# Strands and a tail against a nuclear transport factor 2 family protein

Let us begin with a phenylalanine. It sits on a helix of our target, a nuclear transport factor 2 family protein from Acidimicrobiales, where both the strands and the tail of a 63-residue minibinder reach it.

The target sequence: MDAPNPEVTQAVVDRVLIDSLQRAYADGVTRRSWGDVASLFLPDATVSLDLVTRPSIELDGPDAIVGFIGPAVDDFEFFEFAIVNSYVDLWPGADPTLATSRVFMCELRVPRGSKERSDAFGRYDDTYRKVDGTWRIASRRYRSLARFPDGTIHPFGG

The starting binder: MKPKPAFAYIDKDGEIYLKNFPYPIKVPVDKEYEAGLKYAVKDEDGDDVILYVFPEEDLKYAH

Modelled complex:
Amino acid sequence: MDAPNPEVTQAVVDRVLIDSLQRAYADGVTRRSWGDVASLFLPDATVSLDLVTRPSIELDGPDAIVGFIGPAVDDFEFFEFAIVNSYVDLWPGADPTLATSRVFMCELRVPRGSKERSDAFGRYDDTYRKVDGTWRIASRRYRSLARFPDGTIHPFGG
Amino acid sequence: MKPKPAFAYIDKDGEIYLKNFPYPIKVPVDKEYEAGLKYAVKDEDGDDVILYVFPEEDLKYAH
């Protein structure tokens, strides 16, 4: 009786842990629990906002990251964050402490004082690091793809 | 030790305002701030702050 191949077992564990991390982000922003959201990022994590029409700006650290998100989400009476699809690549360069992902996501929203939906669609290109057995977000590049009803469509970074 | 982040927004008329979580951070508003830039400033208590300045429309993108 042989144990499973250790590398295959570790890959399954890491995919589940990263999937759970992505789901915790979606859950946390939907609940507007900014402390929970902040905890998903490394202390030195960065988020780059690539809005196509101007040079990107970097948010440095979890406090800046949630400090940007919180006020924006507060404008909506209804807000749900959905992961549309996620593709995870483990261990680039054979480094078992690294992973990357491409996440297509959306926000299903109704602004305060409105009866109309304001849906937004975006893409994350994330990197993750495993530190002391815990995966956290190390960097994110956010790109806006579309907003409805009042937005420009920017498919796949043009 | 990292400075505290703070956020200012510039509306379509060029007016600058602060919008911060989880607690208010009061920094001087400067008419010369430009969208898309960061500024090293001090708050009312003299603490170091990095002020991120955005166009107001950035509040409408996905996050």
């Amino acid at each position: 009786m042989d144990a499973p191949n250790p590398e295959v077992t570790q890959a399954v564990v890491d995919r589940v842990l990263i999937d759970s991390l992505q789901r915790a982000y979606a859950d946390g922003v939907t609940r507007r629990s900014w402390g929970d959201v902040a905890s998903l990022f490394l202390p030195d994590a960065t988020v780059s906002l690539d809005l196509v029409t101007r040079p990107s700006i970097e948010l440095d650290g979890p406090d800046a990251i949630v400090g940007f998100i919180g006020p924006a989400v507060d404008d909506f009476e209804f807000f749900e964050f959905a992961i549309v699809n996620s593709y995870v690549d483990l261990w680039p360069g054979a480094d078992p402490t690294l992973a990357t992902s491409r996440v297509f996501m959306c926000e299903l929203r109704v602004p305060r004082g409105s009866k109309e939906r304001s849906d937004a669609f975006g893409r994350y290109d994330d990197t993750y690091r495993k530190v002391d057995g815990t995966w956290r977000i190390a960097s994110r590049r956010y790109r806006s793809l579309a907003r409805f009803p009042d937005g420009t469509i920017h498919p796949f970074g043009g | 030790m990292k400075p505290k982040p703070a956020f200012a927004y510039i509306d379509k008329d060029g007016e600058i305002y602060l919008k911060n979580f989880p607690y208010p951070i009061k920094v001087p508003v400067d008419k010369e701030y430009e969208a898309g830039l960061k500024y090293a400033v001090k708050d009312e208590d003299g603490d170091d702050v990095i002020l991120y300045v955005f166009p107001e429309e950035d509040l409408k993108y996905a996050h």

All the structures and binding outcomes we discuss are computed, and none is measured. We compare each variant with the reference, meaning the best design so far.

## Along the target's helix

We start with Lys19Arg, on the binder's second strand, which is expected to enhance affinity. Lysine rests against target Pro71 and pairs with Asp75. Arginine does the same, and its broader charged group also reaches target Asp74 and the backbone of Pro71. This variant becomes the reference.

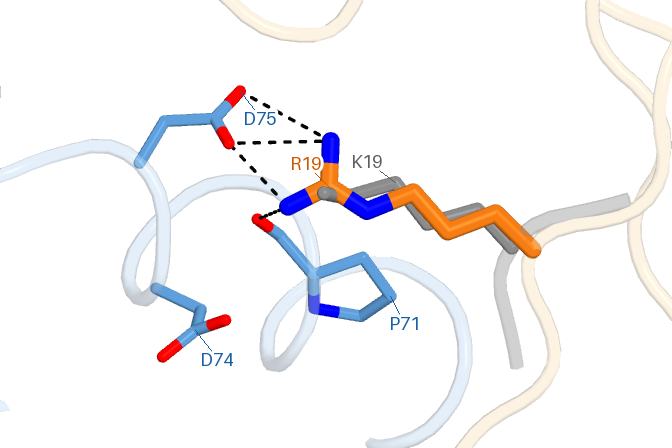
Lys19Arg near target Pro71, Asp74 and Asp75, with the old side chain gray, the new one orange and target residues blue. Each close-up shows one of several predicted models, with close polar atoms joined by dashes; the text counts only contacts that most of the models share.

Together, Tyr9His, Leu37Gln, Phe54Gln and Lys60Gln are expected to reduce affinity sharply. Binder Phe54 covers target Leu49, Ile57 and Phe68, whereas glutamine meets only Phe68. Binder positions 9 and 37 lose glancing contacts and Arg19 loses its salt bridges, although Gln60 gains a hydrogen bond to target Arg147. A polar amide may suit the greasy patch poorly, but no replacement is isolated here.

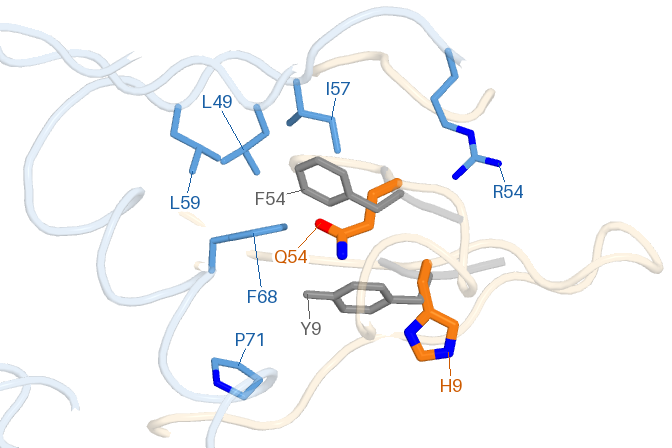
Phe54Gln and Tyr9His with target Leu49, Ile57, Phe68 and Pro71.

For Phe7Asp, Tyr9Pro, Tyr61Glu and Ala62Arg, we expect greatly reduced affinity. This variant cannot be placed reliably, so we have only the old contacts. Charges replace binder Phe7, which lies on the target's helix, and Ala62, which nestles against target Met105 and Ala120. Proline could also disturb the binder's first strand.

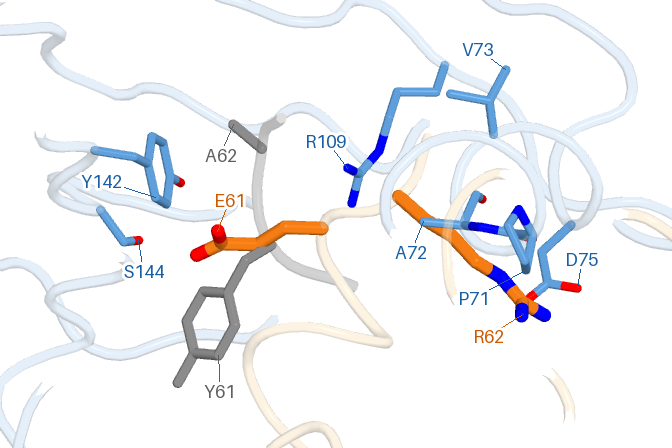
Ala62Arg and Tyr61Glu laid onto the earlier pose, with target Ala72, Arg109, Tyr142 and Ser144.

Leu59Tyr, in the binder's helix, is expected to reduce affinity. Leucine touches target Pro71 and Ala72, while tyrosine keeps only Ala72. The binder's tail gains some contacts, but its Arg19 parts from target Asp74 and its Lys38 from Ile57. Perhaps the larger ring shifts how the binder sits.

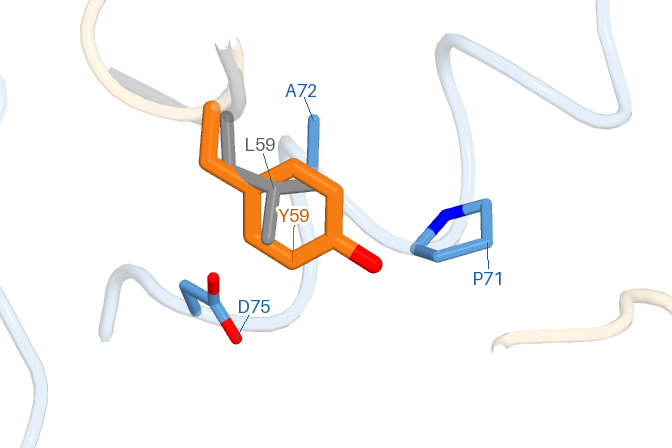
Leu59Tyr beside target Pro71, Ala72 and Asp75.

## The strand edge and the pocket

Now take Arg19Lys, Tyr52Phe, Asp58Asn and Lys60Leu, a combination expected to reduce affinity severely. No dependable bound structure emerges. We can say only what is removed: the binder's arginine beside target Pro71, the hydroxyl available to the backbone of target Asp60, the charge that pairs with target Arg54, and the lysine against target Arg147.

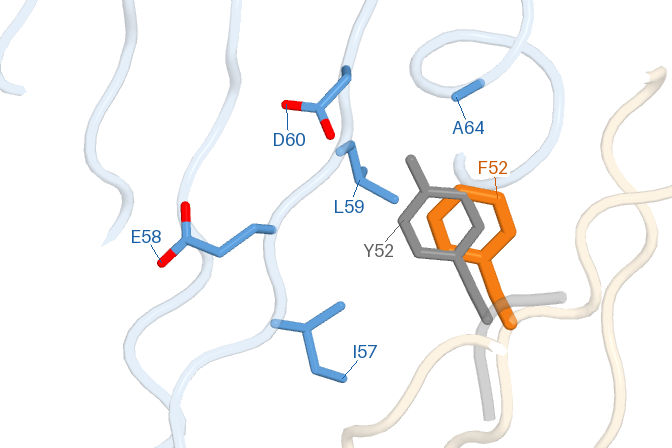
Tyr52Phe with target Leu59, Asp60 and Ala64.

At the binder's very end, His63Trp is expected to reduce affinity. Histidine lies against target Phe68, Ile69 and Ala72, while its backbone hydrogen-bonds to Tyr25, Glu107 and Tyr124 in the target's pocket. Tryptophan instead meets target Leu49, Leu51, Phe68 and Tyr142, without those bonds. Apparently the new packing does not repay the lost polar anchoring.

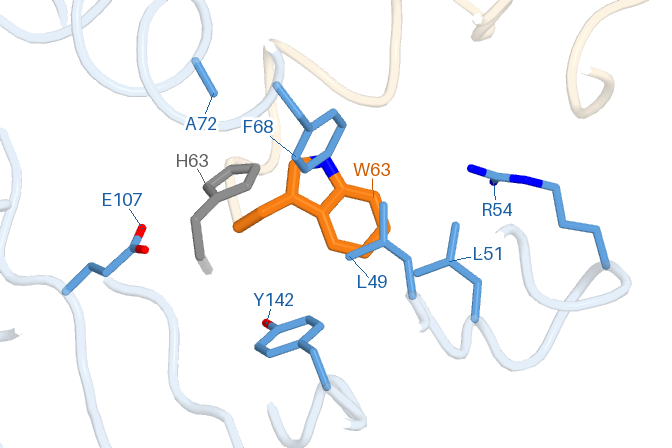
His63Trp among target Leu49, Leu51, Phe68, Glu107 and Tyr142.

## The face of the binder's sheet

Reduced affinity is the prediction for Phe7Ala, on the first strand. The ring spreads over target Ala64, Gly67 and Phe68, and alanine makes no lasting contact. Glycine leaves a hollow on a helix surface, which probably takes a large side chain to fill.

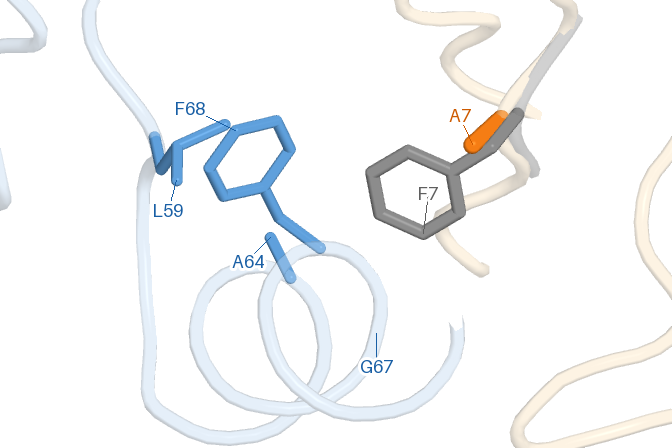
Phe7Ala opposite target Ala64, Gly67 and Phe68.

Pro55Leu, on the fourth strand, is expected to enhance affinity. Both residues lean on target Arg54, so the local contacts do not explain it. Leucine may relax the strand leading toward the tail, where binder Tyr61 regains target Tyr142 and binder His63 adds a hydrogen bond to target Glu107. Binder Arg19 lets go of target Asp74. We carry Leu55 forward.

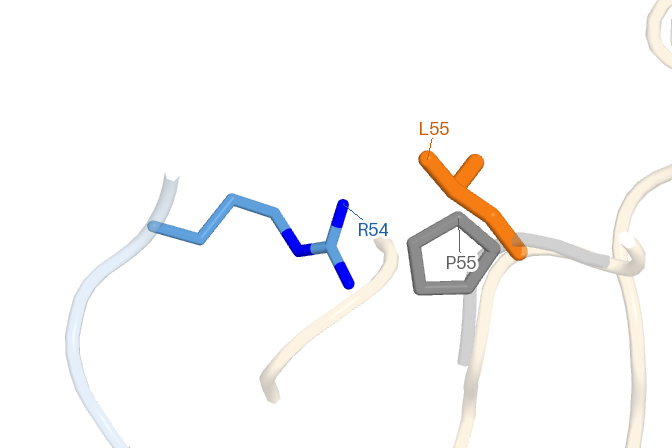
Pro55Leu next to target Arg54.

With Lys2Arg, Leu37Ala, Tyr52Lys and Phe54Ile, expected affinity is much reduced. Binder Tyr52 lies across target Ile57, Leu59 and Ala64 and bonds to the Asp60 backbone; lysine offers only a bond to the target's Glu58 backbone. Binder Ile54 misses target Leu49, and binder Lys38 loses its polar contacts. Little changes at binder positions 2 and 37, which suggests trouble along the target's strand edge.

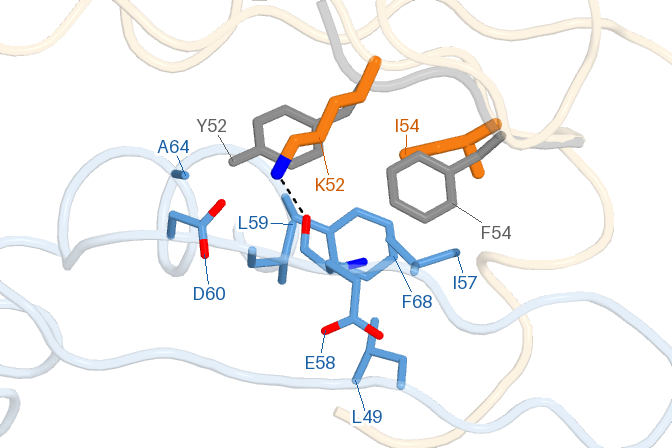
Tyr52Lys and Phe54Ile with target Leu49, Ile57, Glu58, Asp60 and Phe68.

On its own, Phe54Leu is expected to leave affinity about the same. Leucine gives up target Leu49 but holds Ile57 and Phe68, so an aromatic ring seems dispensable here. The reference keeps phenylalanine.

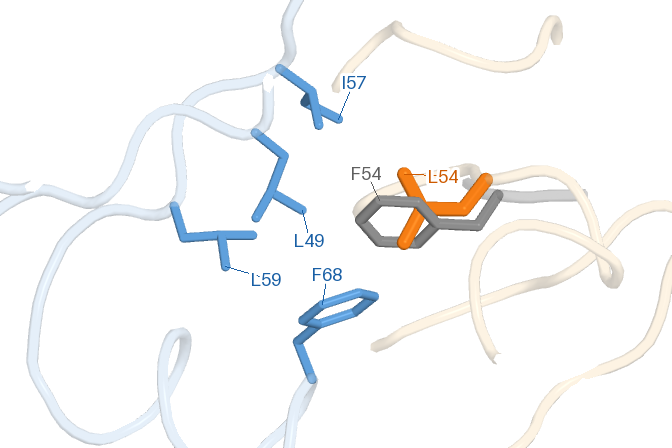
Phe54Leu against target Leu49, Ile57 and Phe68.

What about Pro5Glu? This first-strand replacement is expected to reduce affinity greatly. Proline sits against target Asp63 and Ala64. Glutamate still touches Ala64, but brings its negative charge close to Asp63, making repulsion a likely cause. Binder Lys2 also loses its bond to the backbone of target Pro43.

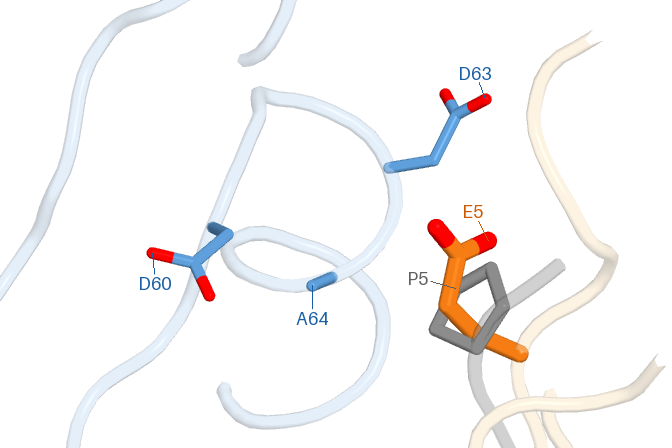
Pro5Glu near target Asp60, Asp63 and Ala64.

## The arginine rim and its neighbors

Pro24Asp, Gly36His, Phe54Leu and Tyr61Asp are jointly expected to enhance affinity. Like tyrosine, binder Asp61 touches target Leu51 and bonds through its backbone to Arg109, but it adds salt bridges to target Arg54 and Arg147 and a hydrogen bond to Ser144, while leaving Tyr142. Where glycine offered almost nothing, binder His36 reaches target Arg54 and the Pro55 backbone.

Binder Asp24 has no stable target contact, and Leu54 alone is neutral. Asp61 and His36 are therefore plausible contributors, though we cannot separate them. All four replacements enter the reference.

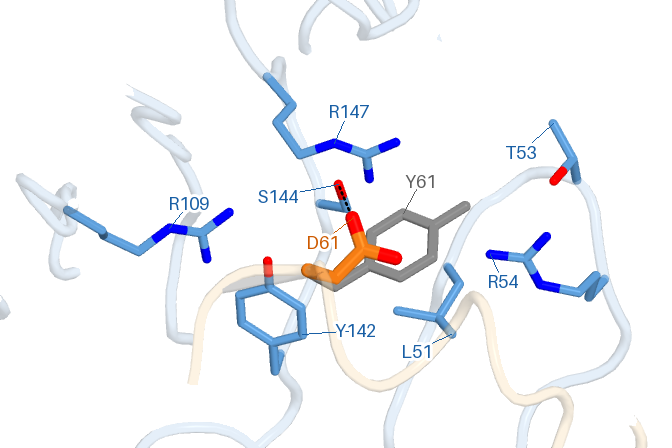
Tyr61Asp with target Leu51, Arg54, Arg109, Ser144 and Arg147.

Combining Arg19Asn, Tyr52Met, Glu57Asp and Lys60Asp is expected to reduce affinity steeply. Binder Asn19 still touches target Pro71 but loses the hydrogen bond there and the salt bridge to Asp75. Binder Met52 only grazes the strand that tyrosine grips. In the binder's helix, Asp57 switches from target Arg147 to Arg54, and binder Asp60 also leaves target Arg147. Any of these could matter.

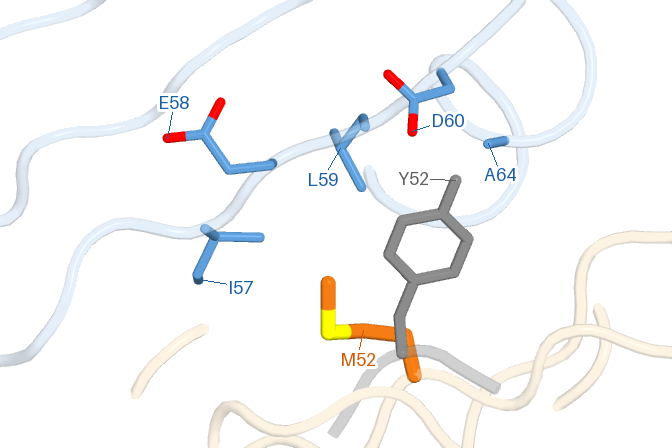
Tyr52Met along target Ile57, Glu58, Leu59 and Asp60.

Next come Phe7Ile, Arg19Pro, His36Asn and Leu55Lys, with a large predicted reduction in affinity. Binder Ile7 retains only target Gly67, and binder Pro19 lacks arginine's polar contacts. Binder Asn36 preserves what histidine does, but Lys55 puts a positive charge beside target Arg54. Lost contacts and repulsion may add up.

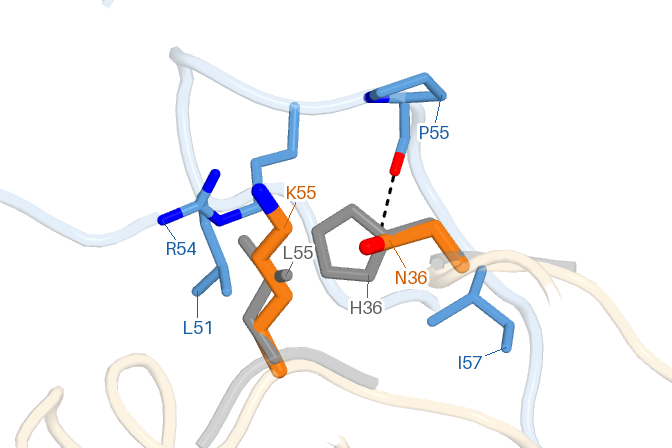
His36Asn and Leu55Lys around target Arg54, Pro55 and Ile57.

## The tail in the pocket

The variant with Phe21Ile, Tyr52Glu, Asp61Tyr and Ala62Pro is expected to have far lower affinity. Binder Tyr61 cannot form aspartate's salt bridges, and Pro62 keeps only packing against target Tyr142, without the backbone hydrogen bond. Binder Glu52 merely brushes the target's strand, while Ile21 trades target Trp34 for Gly70 and Asp74. We cannot single out a cause.

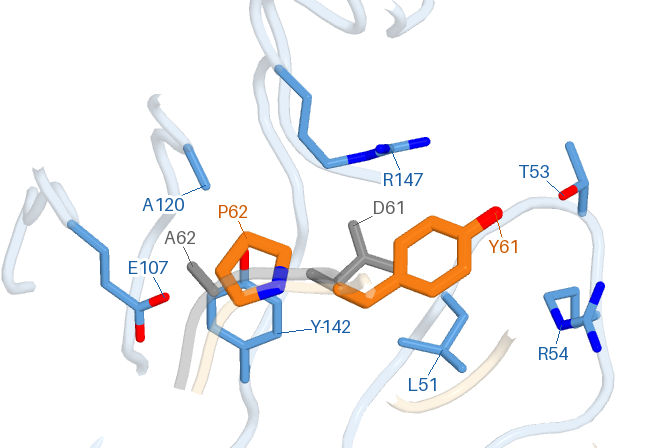
Asp61Tyr and Ala62Pro with target Leu51, Arg54, Tyr142 and Arg147.

Ala62Leu leaves expected affinity essentially unchanged. Alanine fits against target Met105, Glu107, Ala120 and Tyr142, with a backbone bond to Tyr142. Leucine retains just the Tyr142 packing, and the contacts do not explain why this costs so little. Alanine stays.

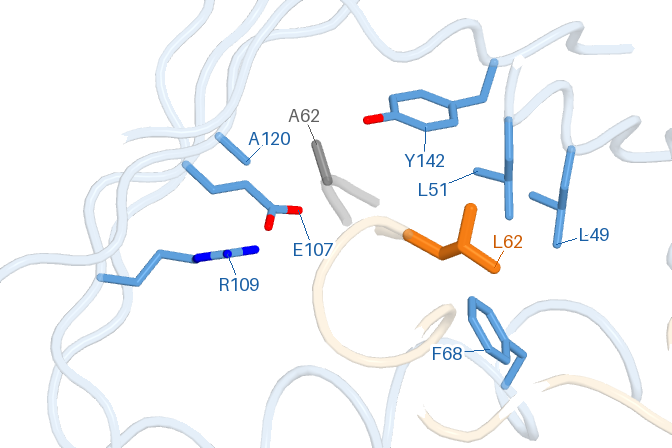
Ala62Leu among target Glu107, Ala120 and Tyr142.

At the same position, Ala62Asp is expected to reduce affinity. Aspartate keeps much of alanine's packing and adds a bond to the backbone of target Gly122, but it sits close to the negative target Glu107. Binder Asp61 also loses its bond to target Ser144. Since leucine is tolerated, charge is a likelier problem than size.

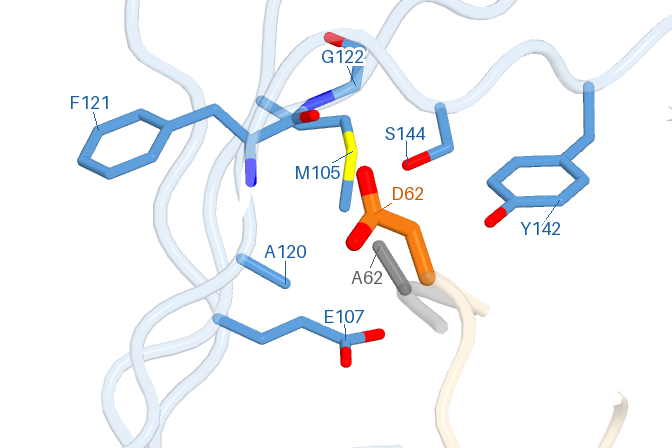
Ala62Asp with target Met105, Glu107, Gly122 and Tyr142.

## The whole interface

The best design carries Lys19Arg, Pro24Asp, Gly36His, Phe54Leu, Pro55Leu and Tyr61Asp. Its interface is confidently modelled, and its expected affinity is greatly enhanced over the start.

Its sequence: MKPKPAFAYIDKDGEIYLRNFPYDIKVPVDKEYEAHLKYAVKDEDGDDVILYVLLEEDLKDAH

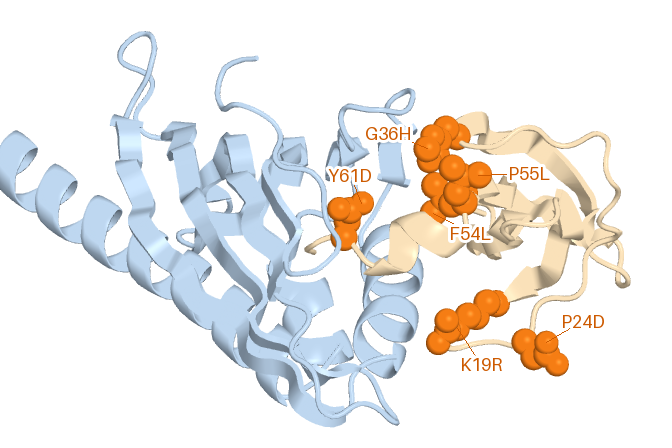
The final complex, with the target pale blue, the binder pale orange and side chains that differ from the start as orange spheres.

So what does this target want? On the binder's sheet, the predictions favor Phe7 against the target's helix, Tyr52 for both packing and a hydrogen bond at the strand edge, and phenylalanine or leucine at 54. They prefer arginine to lysine at binder position 19, leucine to proline at 55, and leucine to tyrosine at 59.

Toward the pocket, they favor binder Asp61 between the target's arginines, seen only in company with His36, then alanine or leucine at 62, and His63 with its backbone anchored. They disfavor stripping nonpolar surface from the sheet or putting tryptophan at the tip. They also warn against like charges: acids facing target Asp63 or Glu107 and, less certainly, lysine beside target Arg54.